# Mutating an antibody Fv against a rhodanese domain-containing protein

A protein surface that mixes acidic and basic side chains with exposed backbone and patches of hydrocarbon poses an awkward chemical problem. A binder has to cover the nonpolar parts, replace the hydrogen bonds that polar groups made with water, and accommodate charges of both signs. Here such a surface belonged to a rhodanese domain-containing protein from Cloacibacillus sp. An23, and the binder was an antibody Fv. All structures and binding effects below were predicted by computation, and none was measured.

Target sequence: MFAASCACAAAPERRGAALTPEAALEYMKSAENILIVDVASKANYERKHFDGAVNIPIEDLSGAEEDELYKKLPAGRPVLMHCRLGMIVPGACERLAALRPDITELSYIDGAPLFDEYNEWLAERGK

Starting Fv: VH: QVQLVQSGAEVKKPGASVKVSCKASGYTFTKYEMHWVRQAPGQGLEWMGEIDPDDGETNYNEKFKSRVTMTRDTSTSTVYMELSSLRSEDTAVYYCARSLGPLRTFLWGQGTTVTVSS VL: DIQMTQSPSSLSASVGDRVTITCRASQGVFSLLAWYQQKPGKAPKLLIYSATRLYTGVPSRFSGSGSGTDFTFTISSLQPEDIATYYCQQGFGDPVTFGQGTKLEIK

Modelled complex:
């Protein structure tokens, strides 16, 4: 089975699907309990990130260190992975998918994340 | 204005059940996960579980899983928490709490006092 | 379960003091940590989310820092209305767990 095109859905239809930045934003706003995994370097994460994202900075880690952090991710929550431009995250997503078959809802952002749009939306939800 | 308004205080005997309601207003009910947290007198906070109001899927703390049932009614924007086989140690204030987006971070209702006594 | 341990369990401070409360997780929770204020007879109020982010309408004297296992909550200049019990809470692991609370009193 092939990964679904992001043009047809707000939420991923298949495990490991790529989402456009715009589709991912809508998914993040509608998904309950989603775990956002930022695989960019620690320096890039500290400079700017989605509020509430967990950083697994794969370029700063050995493969063993990366895998240890993936093992600590909880089961039973949707996982959305991203980096800065969508270039390293497809490989990270494949690695997580193989290591954690119990994480059944898994996708990644294919492109530059919309940090400001999400963080502003998140900050205004209690009004 | 966003509000979570809970049903009134309950007094129950051991072995009974209690069903607490939490009516949401001021936002799109199905877009935010609802949680239940309790606080025994003079004690800390204890998470009981969560419900996705869109599809009704639940995730319970194992401690309560055999006795708790969470449901919702989208037509009234209301979630319910039912706790069965009550014991005196279930005496507590029960809170519903709305998530802050995808974060398990809480905006709280006013609380419902449940007293379990012989 | 991820255990959350707050220090101290209680403290007394004077108006104008800097107050620091710590929270330690038994395993790493990244930045998925919130701080709440609870006054007697009231529901908890959200102060800090994502370890460091101030919730809407919360006074700037409140701040949070830390990641992983060690977190700090600070009131830069204590006010009389800050008398409360403060709780940390992790939202990374299942179940969600809270610290035991820190009761803050004015001298």
């Amino acid at each position: 089975m092939f990964a679904a095109s992001c043009a047809c859905a707000a939420a991923p239809e298949r495990r490991g699907a790529a989402l456009t930045p715009e589709a991912a934003l809508e998914y993040m706003k509608s998904a309950e309990n989603i775990l956002i995994v930022d695989v960019a370097s620690k320096a890039n994460y500290e400079r700017k990130h989605f509020d509430g994202a967990v950083n697994i900075p794969i370029e700063d880690l050995s493969g063993a260190e990366e895998d240890e952090l993936y093992k600590k991710l909880p089961a039973g929550r949707p996982v959305l992975m991203h980096c800065r431009l969508g270039m390293i995250v497809p490989g990270a997503c494949e690695r997580l998918a193989a290591l954690r078959p119990d994480i059944t809802e898994l996708s990644y952002i294919d492109g530059a994340p919309l940090f400001d749009e999400y963080n502003e939306w998140l900050a205004e939800r209690g009004k | 204005q966003v509000q979570l308004v809970q049903s009134g205080a309950e007094v129950k005997k051991p072995g009974a059940s209690v069903k607490v309601s939490c009516k949401a207003s001021g936002y799109t009910f199905t877009k935010y996960e609802m949680h239940w947290v309790r606080q025994a007198p003079g004690q800390g906070l204890e998470w009981m579980g969560e419900i996705d109001p869109d599809d009704g899927e639940t995730n319970y703390n194992e401690k309560f899983k055999s006795r708790v049932t969470m449901t919702r009614d989208t037509s009234t924007s209301t979630v319910y928490m039912e706790l069965s086989s009550l014991r005196s140690e279930d005496t507590a204030v029960y809170y519903c709490a709305r998530s802050l987006g995808p974060l398990r971070t809480f905006l709280w209702g006013q609380g419902t006092t449940v007293t379990v006594s012989s | 379960d991820i255990q959350m341990t707050q220090s101290p369990s209680s403290l007394s401070a004077s108006v104008g003091d800097r107050v620091t409360i710590t929270c330690r997780a038994s395993q790493g929770v990244f930045s998925l940590l919130a701080w709440y204020q609870q006054k007697p007879g009231k529901a908890p109020k959200l102060l800090i989310y994502s370890a460091t982010r101030l919730y809407t309408g919360v006074p700037s004297r409140f701040s949070g820092s830390g990641s992983g296992t060690d977190f700090t909550f600070t009131i830069s200049s204590l006010q009389p209305e800050d008398i409360a019990t403060y709780y940390c809470q992790q939202g990374f692991g299942d179940p969600v767990t809270f610290g035991q609370g820190t009761k803050l009193e004015i001298k």

The prefixes H: and L: mark the antibody's heavy and light chains, and residues without a prefix belong to the target. Numbering runs sequentially along each chain rather than following an antibody scheme. Each variant was made from, and compared with, the best design so far, called the template.

In the starting model, the heavy chain met Glu32, Asn33 and Ile34 in one target loop, along with Tyr118, Leu122 and Arg125 near the C-terminus. The light chain covered Asp51, Gly52 and Val54, reached Leu73, Pro74 and Arg77, and also touched the C-terminal stretch.

Variant 1. The mutations H:arginine 98 to proline, L:leucine 32 to phenylalanine and L:tyrosine 55 to arginine were together predicted to be strongly deleterious. In the template, H:Arg98 of CDR-H3 and L:Tyr55 of CDR-L2 hydrogen-bonded to the backbone of Arg125 and Gly126, respectively, while L:Leu32 of CDR-L1 rested against Gly52 and Val54. Proline cannot replace arginine as a donor, and phenylalanine needs more room than leucine. The variant could not be placed reliably on the target, so these remained only possible causes.

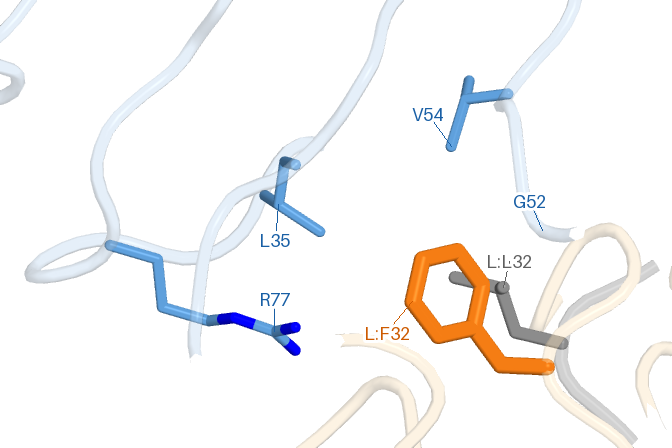
L:leucine 32 to phenylalanine is shown near Leu35, Gly52, Val54 and Arg77, with the old side chain gray, the new one orange and target residues blue. Only one of the repeated predictions is pictured each time, with dashes for its possible hydrogen bonds; the description keeps to bonds found in a majority of the models.

Variant 2. Changing H:arginine 98 to glycine, H:leucine 107 to glycine and L:tyrosine 49 to serine was predicted to weaken binding greatly. H:Arg98 had bonded to the Arg125 backbone, H:Leu107 had grazed Gly126, and the framework residue L:Tyr49 had covered Leu122. No trustworthy complex emerged. All three mutations removed bulk, and the glycines may also have loosened the base of CDR-H3, but their effects could not be separated.

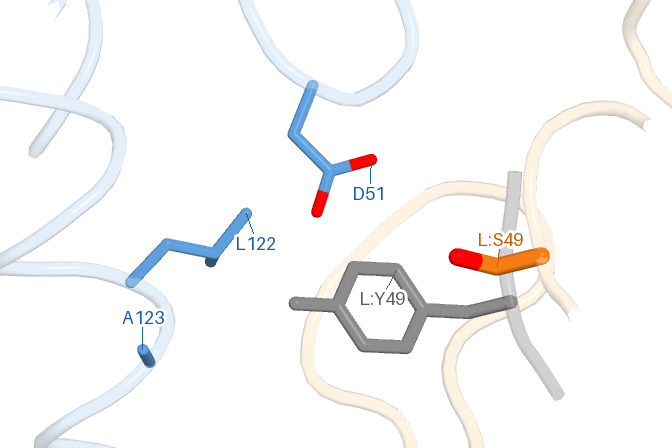
L:tyrosine 49 to serine is shown with Asp51, Leu122 and Ala123.

Variant 3. On its own, L:glycine 93 to aspartate was predicted to be neutral. The glycine, in CDR-L3, had made no lasting contact with the target. The aspartate leaned against Pro74, while elsewhere H:Glu50 lost its hydrogen bond to Asn33. A proline ring offers a carboxylate neither a donor nor an opposite charge, so the new contact was probably worth little. The template was unchanged.

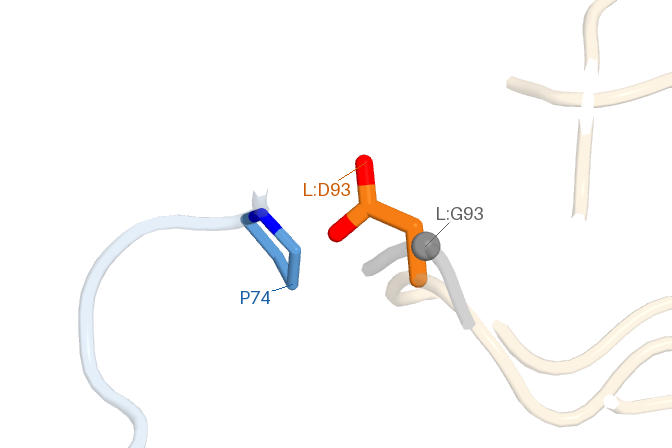
L:glycine 93 to aspartate is shown beside Pro74.

Variant 4. With H:tyrosine 32 to histidine, H:leucine 100 to valine and L:leucine 32 to tyrosine, predicted affinity decreased sharply. H:Tyr32 of CDR-H1 had lain against Arg125 and hydrogen-bonded to it, H:Leu100 had brushed Leu122 and Arg125, and L:Leu32 had covered Gly52 and Val54. The variant's binding geometry was uncertain. Shorter heavy-chain side chains may have fallen short of Arg125, or a ring at L:32 may have crowded the target, as was also possible in variant 1.

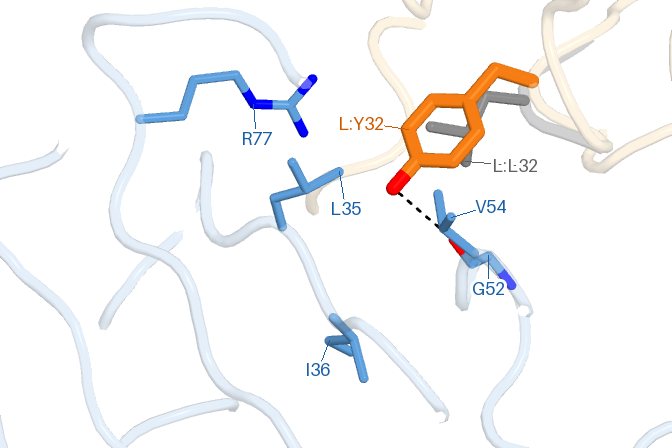
L:leucine 32 to tyrosine is shown among Leu35, Ile36, Gly52, Val54 and Arg77.

Variant 5. The single mutation H:proline 102 to glycine was predicted to strengthen binding. In CDR-H3, the proline ring had pressed against Ile34 and Tyr118. Glycine gave up that packing but formed a backbone-to-backbone hydrogen bond with Asn33, while H:Leu100 settled against Leu122 and H:Lys31 reached Cys8. Glycine has an amide hydrogen that proline lacks and allows many more backbone angles, which plausibly let the loop fit the target better. This variant became the template.

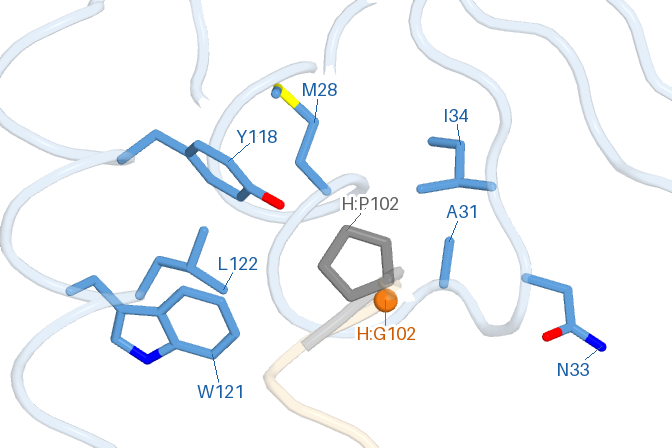
H:proline 102 to glycine is shown with Met28, Ala31, Asn33, Ile34, Tyr118, Trp121 and Leu122.

Variant 6. Pairing H:lysine 31 to asparagine with L:serine 50 to phenylalanine was predicted to be highly deleterious. H:Lys31 had touched Cys8, and L:Ser50 of CDR-L2 had sat against Asp51 while hydrogen-bonding to the Gly52 backbone. Phenylalanine has no hydroxyl and would put a large nonpolar ring beside an acid. That was a reasonable suspect, although the complex was too uncertain to interpret and the asparagine could have contributed.

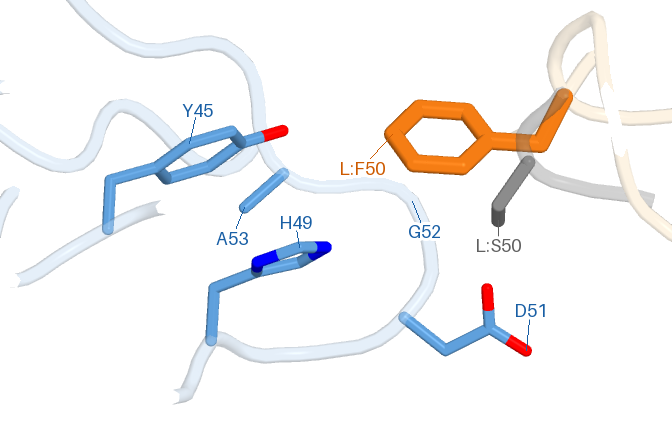
L:serine 50 to phenylalanine is shown near Tyr45, His49, Asp51, Gly52 and Ala53.

Variant 7. When H:leucine 103 to proline was combined with L:phenylalanine 30 to tyrosine, predicted affinity increased. H:Pro103 kept the leucine's contact with Leu122 and added a backbone hydrogen bond to Arg125, and L:Tyr30 lay against Val54 as the phenylalanine had. Nearby in CDR-H3, H:Ser99 bonded to Glu32, H:Leu100 moved against Arg125, and the H:Gly101 backbone bonded to that same arginine. These gains came at the expense of contacts from H:Lys31 to Cys8, H:Tyr32 to Trp121 and H:Glu50 to Asn33. Proline may have held the loop in a useful shape, but neither mutation was tested alone. Both were carried into the new template.

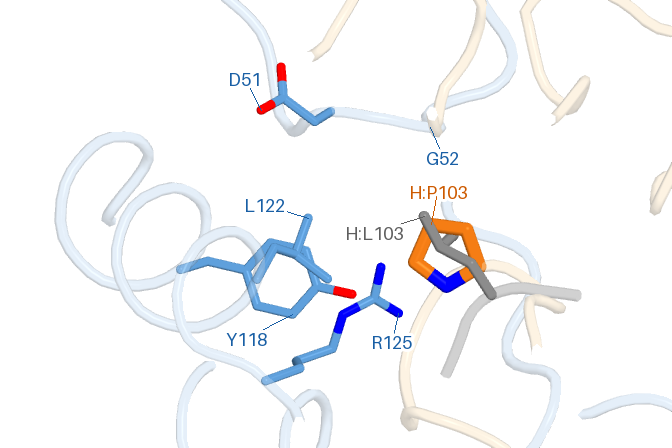
H:leucine 103 to proline is shown with Asp51, Gly52, Tyr118, Leu122 and Arg125.

Variant 8. The mutations H:glutamate 33 to isoleucine and L:threonine 52 to serine left predicted affinity essentially unchanged. H:Glu33 of CDR-H1 had placed its negative charge close to Glu32, and isoleucine kept the contact without the repulsion. Neither residue at L:52 engaged the target consistently. H:Glu50 regained its bond to Asn33, but H:Arg104 came near the like charge of Arg77, so gains and costs may have cancelled. Neither mutation was adopted at this point.

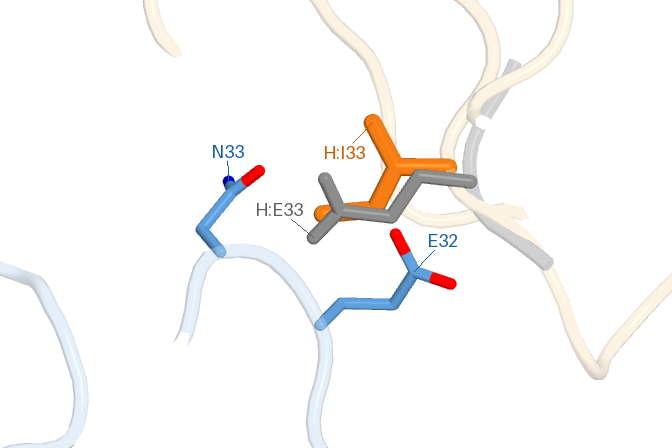
H:glutamate 33 to isoleucine is shown beside Glu32 and Asn33.

Variant 9. Mutating L:serine 31 to isoleucine was predicted to weaken binding severely. The serine, in CDR-L1, had only skimmed Tyr45, Gly52 and Ala53, and the isoleucine did much the same while also brushing His49. The larger changes were remote: the bond from H:Gly101 to Arg125, the bond from L:Tyr49 to the Ala123 backbone and the packing of H:Arg104 against Asn33 disappeared, while H:Tyr32 and H:Gly102 gained bonds to Glu32. The branched side chain may have nudged the whole interface, but the local contacts did not explain so large an effect.

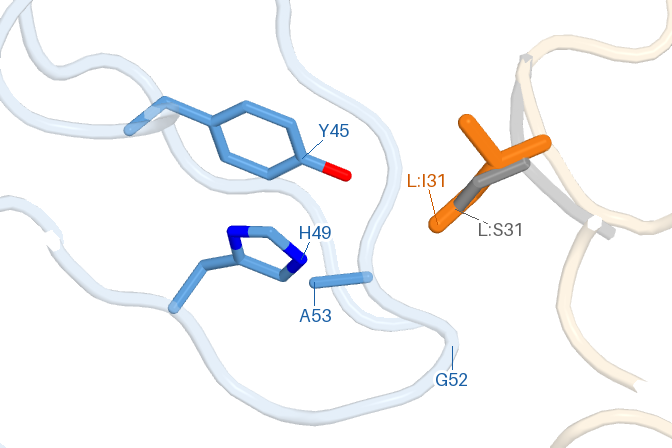
L:serine 31 to isoleucine is shown near Tyr45, His49, Gly52 and Ala53.

Variant 10. Together, H:glycine 102 to arginine, L:serine 50 to alanine and L:glycine 91 to histidine were predicted to be strongly deleterious. Where the glycine had made only light contacts, H:Arg102 bonded to Tyr118 and the backbone of Met28, Ala31, Glu32 and Ile34, although it also approached the positive charge of Arg77. L:Ala50 lost the serine's hold on Asp51 and Gly52, and L:His91 kept the backbone bond to Arg77. The antibody shifted. H:Tyr32 took up contact with Arg125 as H:Leu100 and H:Gly101 lost theirs, and L:Tyr49 left Leu122. The arginine's new hydrogen bonds apparently did not make up for the disruption across the variant.

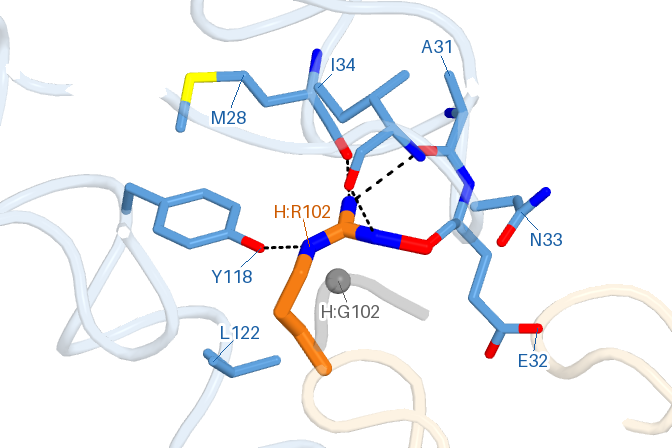
H:glycine 102 to arginine is shown with Met28, Ala31, Glu32, Asn33, Ile34, Tyr118 and Leu122.

Variant 11. Predicted affinity fell steeply with H:glycine 101 to serine and H:glycine 102 to histidine. H:Ser101 lost the glycine's backbone bond to Arg125 and only grazed the C-terminal region. H:His102 bonded to Asp51 and lay against Leu122, but the antibody had moved, breaking the contacts from H:Ser99 to Glu32 and H:Leu100 to Arg125 and bringing H:Asp52 near the like charge of Glu32. As in variant 10, a large side chain at H:102 accompanied a displaced complex, suggesting limited room there, though neither variant isolated the position.

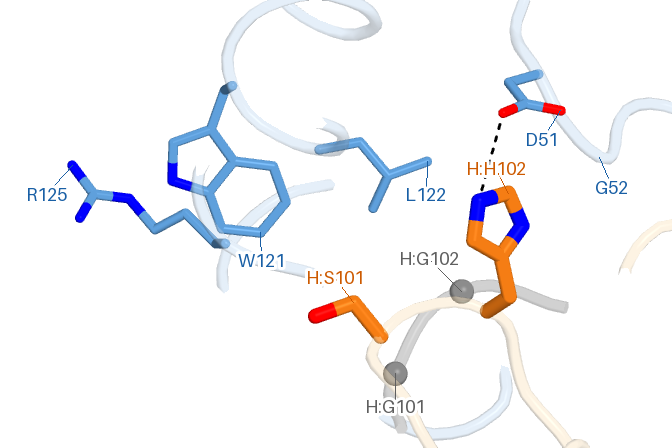
H:glycine 102 to histidine and H:glycine 101 to serine are shown with Asp51, Gly52, Trp121, Leu122 and Arg125, with the old binder superimposed on the new pose.

Variant 12. By itself, H:glycine 101 to lysine was predicted to weaken binding greatly. The lysine bonded to the backbone of Ser30 and Ala31 and lay along Trp121, but the glycine's bond to Arg125 was gone. The antibody again changed position, separating H:Ser99 from Glu32, H:Leu100 from Arg125 and L:Tyr49 from Leu122. Like charges also drew together, H:Asp52 with Glu32 and H:Arg104 with Arg77. In this template, the lysine seemed to find its partners only at the cost of established contacts.

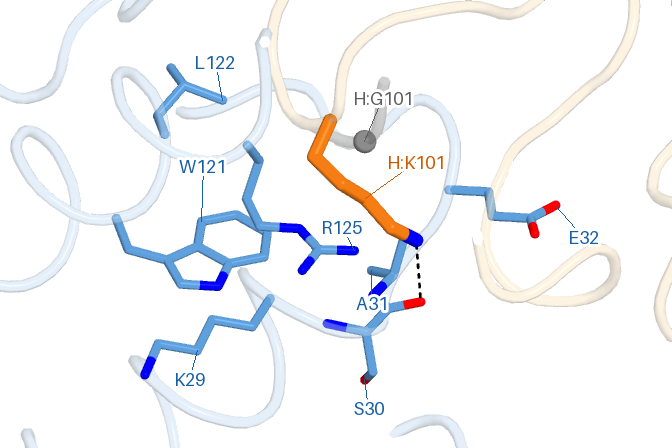
H:glycine 101 to lysine is shown with Lys29, Ser30, Ala31, Glu32, Trp121, Leu122 and Arg125.

Variant 13. The pair H:proline 103 to tyrosine and L:leucine 32 to serine was predicted to be severely deleterious. H:Pro103 had contacted Leu122 and bonded through its backbone to Arg125, while L:Leu32 had covered Gly52. No dependable binding mode was found. Tyrosine would trade a compact, constraining ring for a bulky side chain, and serine would remove nonpolar cover, so either could have been responsible.

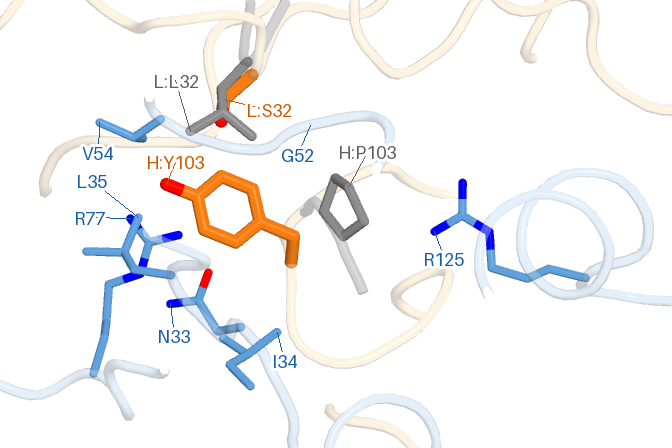
H:proline 103 to tyrosine and L:leucine 32 to serine are shown with Asn33, Ile34, Leu35, Gly52, Val54, Arg77 and Arg125, with the variant superimposed on the earlier design's pose.

Variant 14. The combination of H:glutamate 33 to isoleucine, H:glycine 101 to lysine and L:tyrosine 55 to histidine was predicted to be beneficial. This time H:Lys101 formed a salt bridge with Glu32, bonded to the Ser30 backbone and kept its own backbone bond to Arg125. H:Ile33 lay against Glu32 and hydrogen-bonded to it through the main chain. L:His55 gave up the tyrosine's bond to the Arg125 backbone and merely brushed Gly126, L:Tyr49 lost its bond to Ala123, and H:Arg104 moved against Arg77 despite their like charges. Removing the acid at H:33 may have freed the lysine to pair with the target's glutamate, which would explain the contrast with variant 12, although a role for the histidine could not be excluded. All three mutations entered the template.

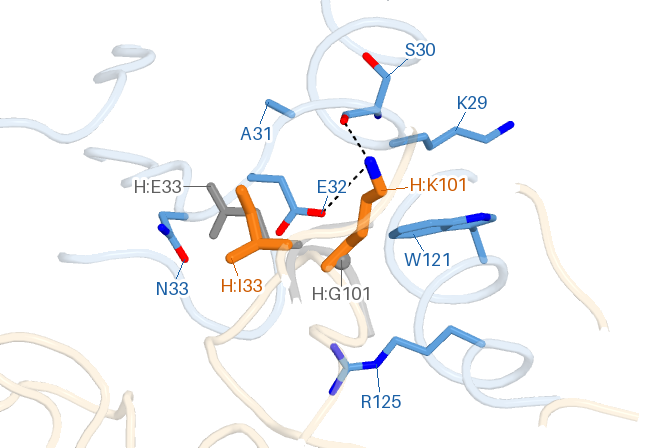
H:glycine 101 to lysine and H:glutamate 33 to isoleucine are shown with Lys29, Ser30, Ala31, Glu32, Asn33, Trp121 and Arg125.

Variant 15. Introducing H:lysine 31 to asparagine and L:aspartate 94 to phenylalanine lowered predicted affinity sharply. H:Lys31 had been at the fringe of Glu32, and L:Asp94 of CDR-L3 at the fringe of Pro74, Ala75 and Arg77. Each mutation removed a charge opposite to that of a nearby target residue, which may have mattered even without close pairing. The variant's orientation was unresolved, and such faint contacts did not account for the size of the loss.

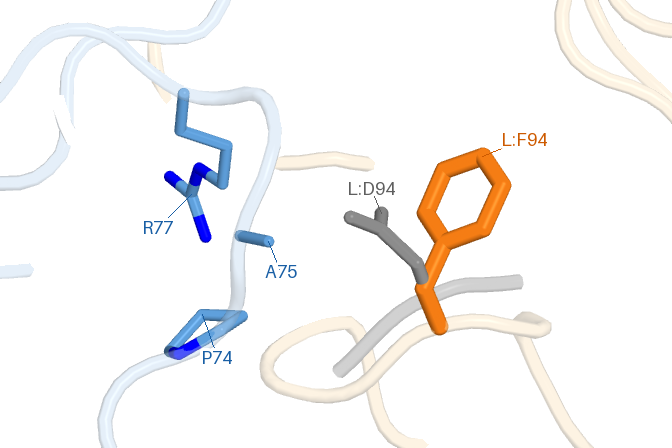
L:aspartate 94 to phenylalanine is shown near Pro74, Ala75 and Arg77.

Variant 16. The adjacent mutations L:glycine 93 to aspartate and L:aspartate 94 to phenylalanine were predicted to be highly deleterious. L:Gly93 had no stable contact, L:Asp94 lay loosely beside the loop carrying Arg77, and the variant gave no credible complex. Aspartate at L:93 had been neutral in an earlier template, so suspicion fell more on the phenylalanine. It may have disturbed CDR-L3, where L:Gly91 and L:Phe92 held Arg77 through their backbones.

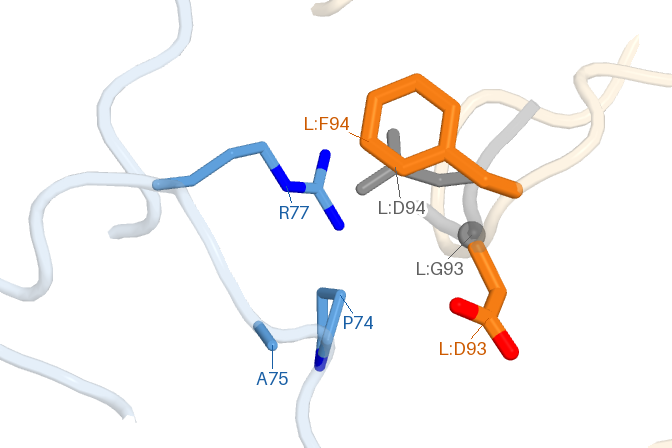
L:aspartate 94 to phenylalanine and L:glycine 93 to aspartate are shown near Pro74, Ala75 and Arg77.

Variant 17. Combining H:lysine 31 to asparagine, H:methionine 34 to isoleucine and L:aspartate 94 to phenylalanine was predicted to weaken binding greatly. H:Met34 of CDR-H1 had no persistent target contact, and the other two positions touched only lightly. As with variant 15, the complex could not be modelled with confidence. Every variant carrying H:Asn31 or L:Phe94 fared badly, but neither mutation was examined alone.

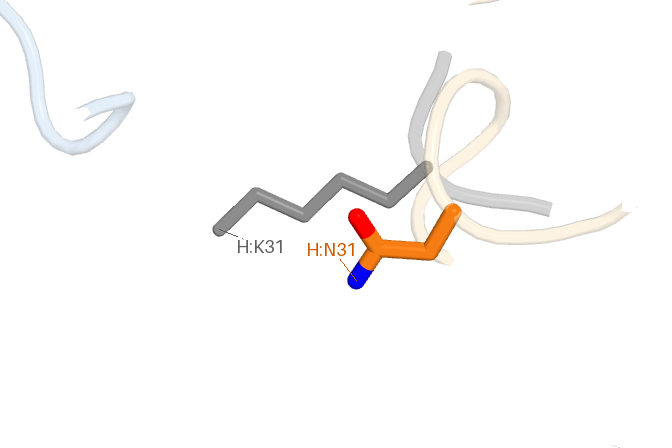
H:lysine 31 to asparagine is shown, with no target residue close enough to be drawn.

The best design overall was variant 14, which had a confidently modelled interface and was predicted to bind far more strongly than the starting Fv. It carried H:Ile33, H:Lys101, H:Gly102, H:Pro103, L:Tyr30 and L:His55.

Final Fv: VH: QVQLVQSGAEVKKPGASVKVSCKASGYTFTKYIMHWVRQAPGQGLEWMGEIDPDDGETNYNEKFKSRVTMTRDTSTSTVYMELSSLRSEDTAVYYCARSLKGPRTFLWGQGTTVTVSS VL: DIQMTQSPSSLSASVGDRVTITCRASQGVYSLLAWYQQKPGKAPKLLIYSATRLHTGVPSRFSGSGSGTDFTFTISSLQPEDIATYYCQQGFGDPVTFGQGTKLEIK

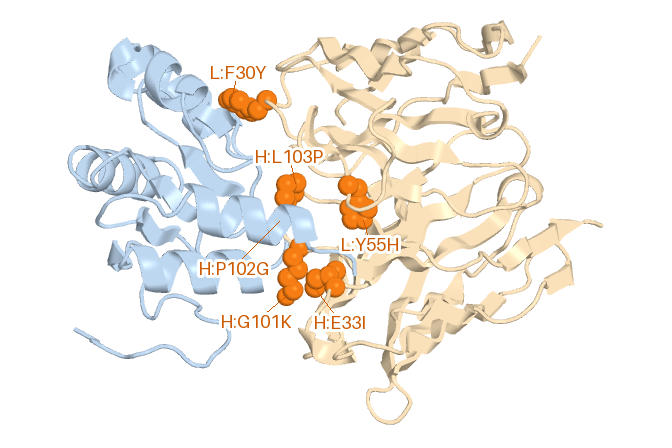
The whole final complex is shown with the target pale blue, the binder pale orange and the side chains that differ from the start as orange spheres.

For this target, the predictions favored a CDR-H3 that bridged Glu32 and Arg125. On the acidic side, that meant a hydroxyl at H:99 and a lysine at H:101, which helped only in a combination that included an uncharged H:33. Arg125 was held by the H:101 backbone, the hydroxyl of H:Thr105 and the hydrocarbon of H:Leu100. Glycine at H:102 followed by a compact proline against Leu122 appeared to suit the loop's shape.

In the light chain, the favored design placed aromatic rings at L:30 and L:92 against Val54 and its nonpolar neighbours, tyrosine at L:49 against Leu122, and leucine at L:32 over Gly52. A small hydroxyl at L:50 and an arginine at L:53 served the Gly52 backbone and Asp51, while the backbone of L:91 and L:92 bound Arg77.

The predictions argued against isoleucine at L:31 and against introducing lysine at H:101 on its own. Less certainly, because these changes came in combinations, they disfavored bulk at H:102, phenylalanine at L:94, asparagine at H:31, and replacing H:Arg98, L:Leu32 or L:Ser50. New hydrogen bonds tended to improve predicted affinity only when the contacts with Glu32, Leu122 and Arg125 survived alongside them.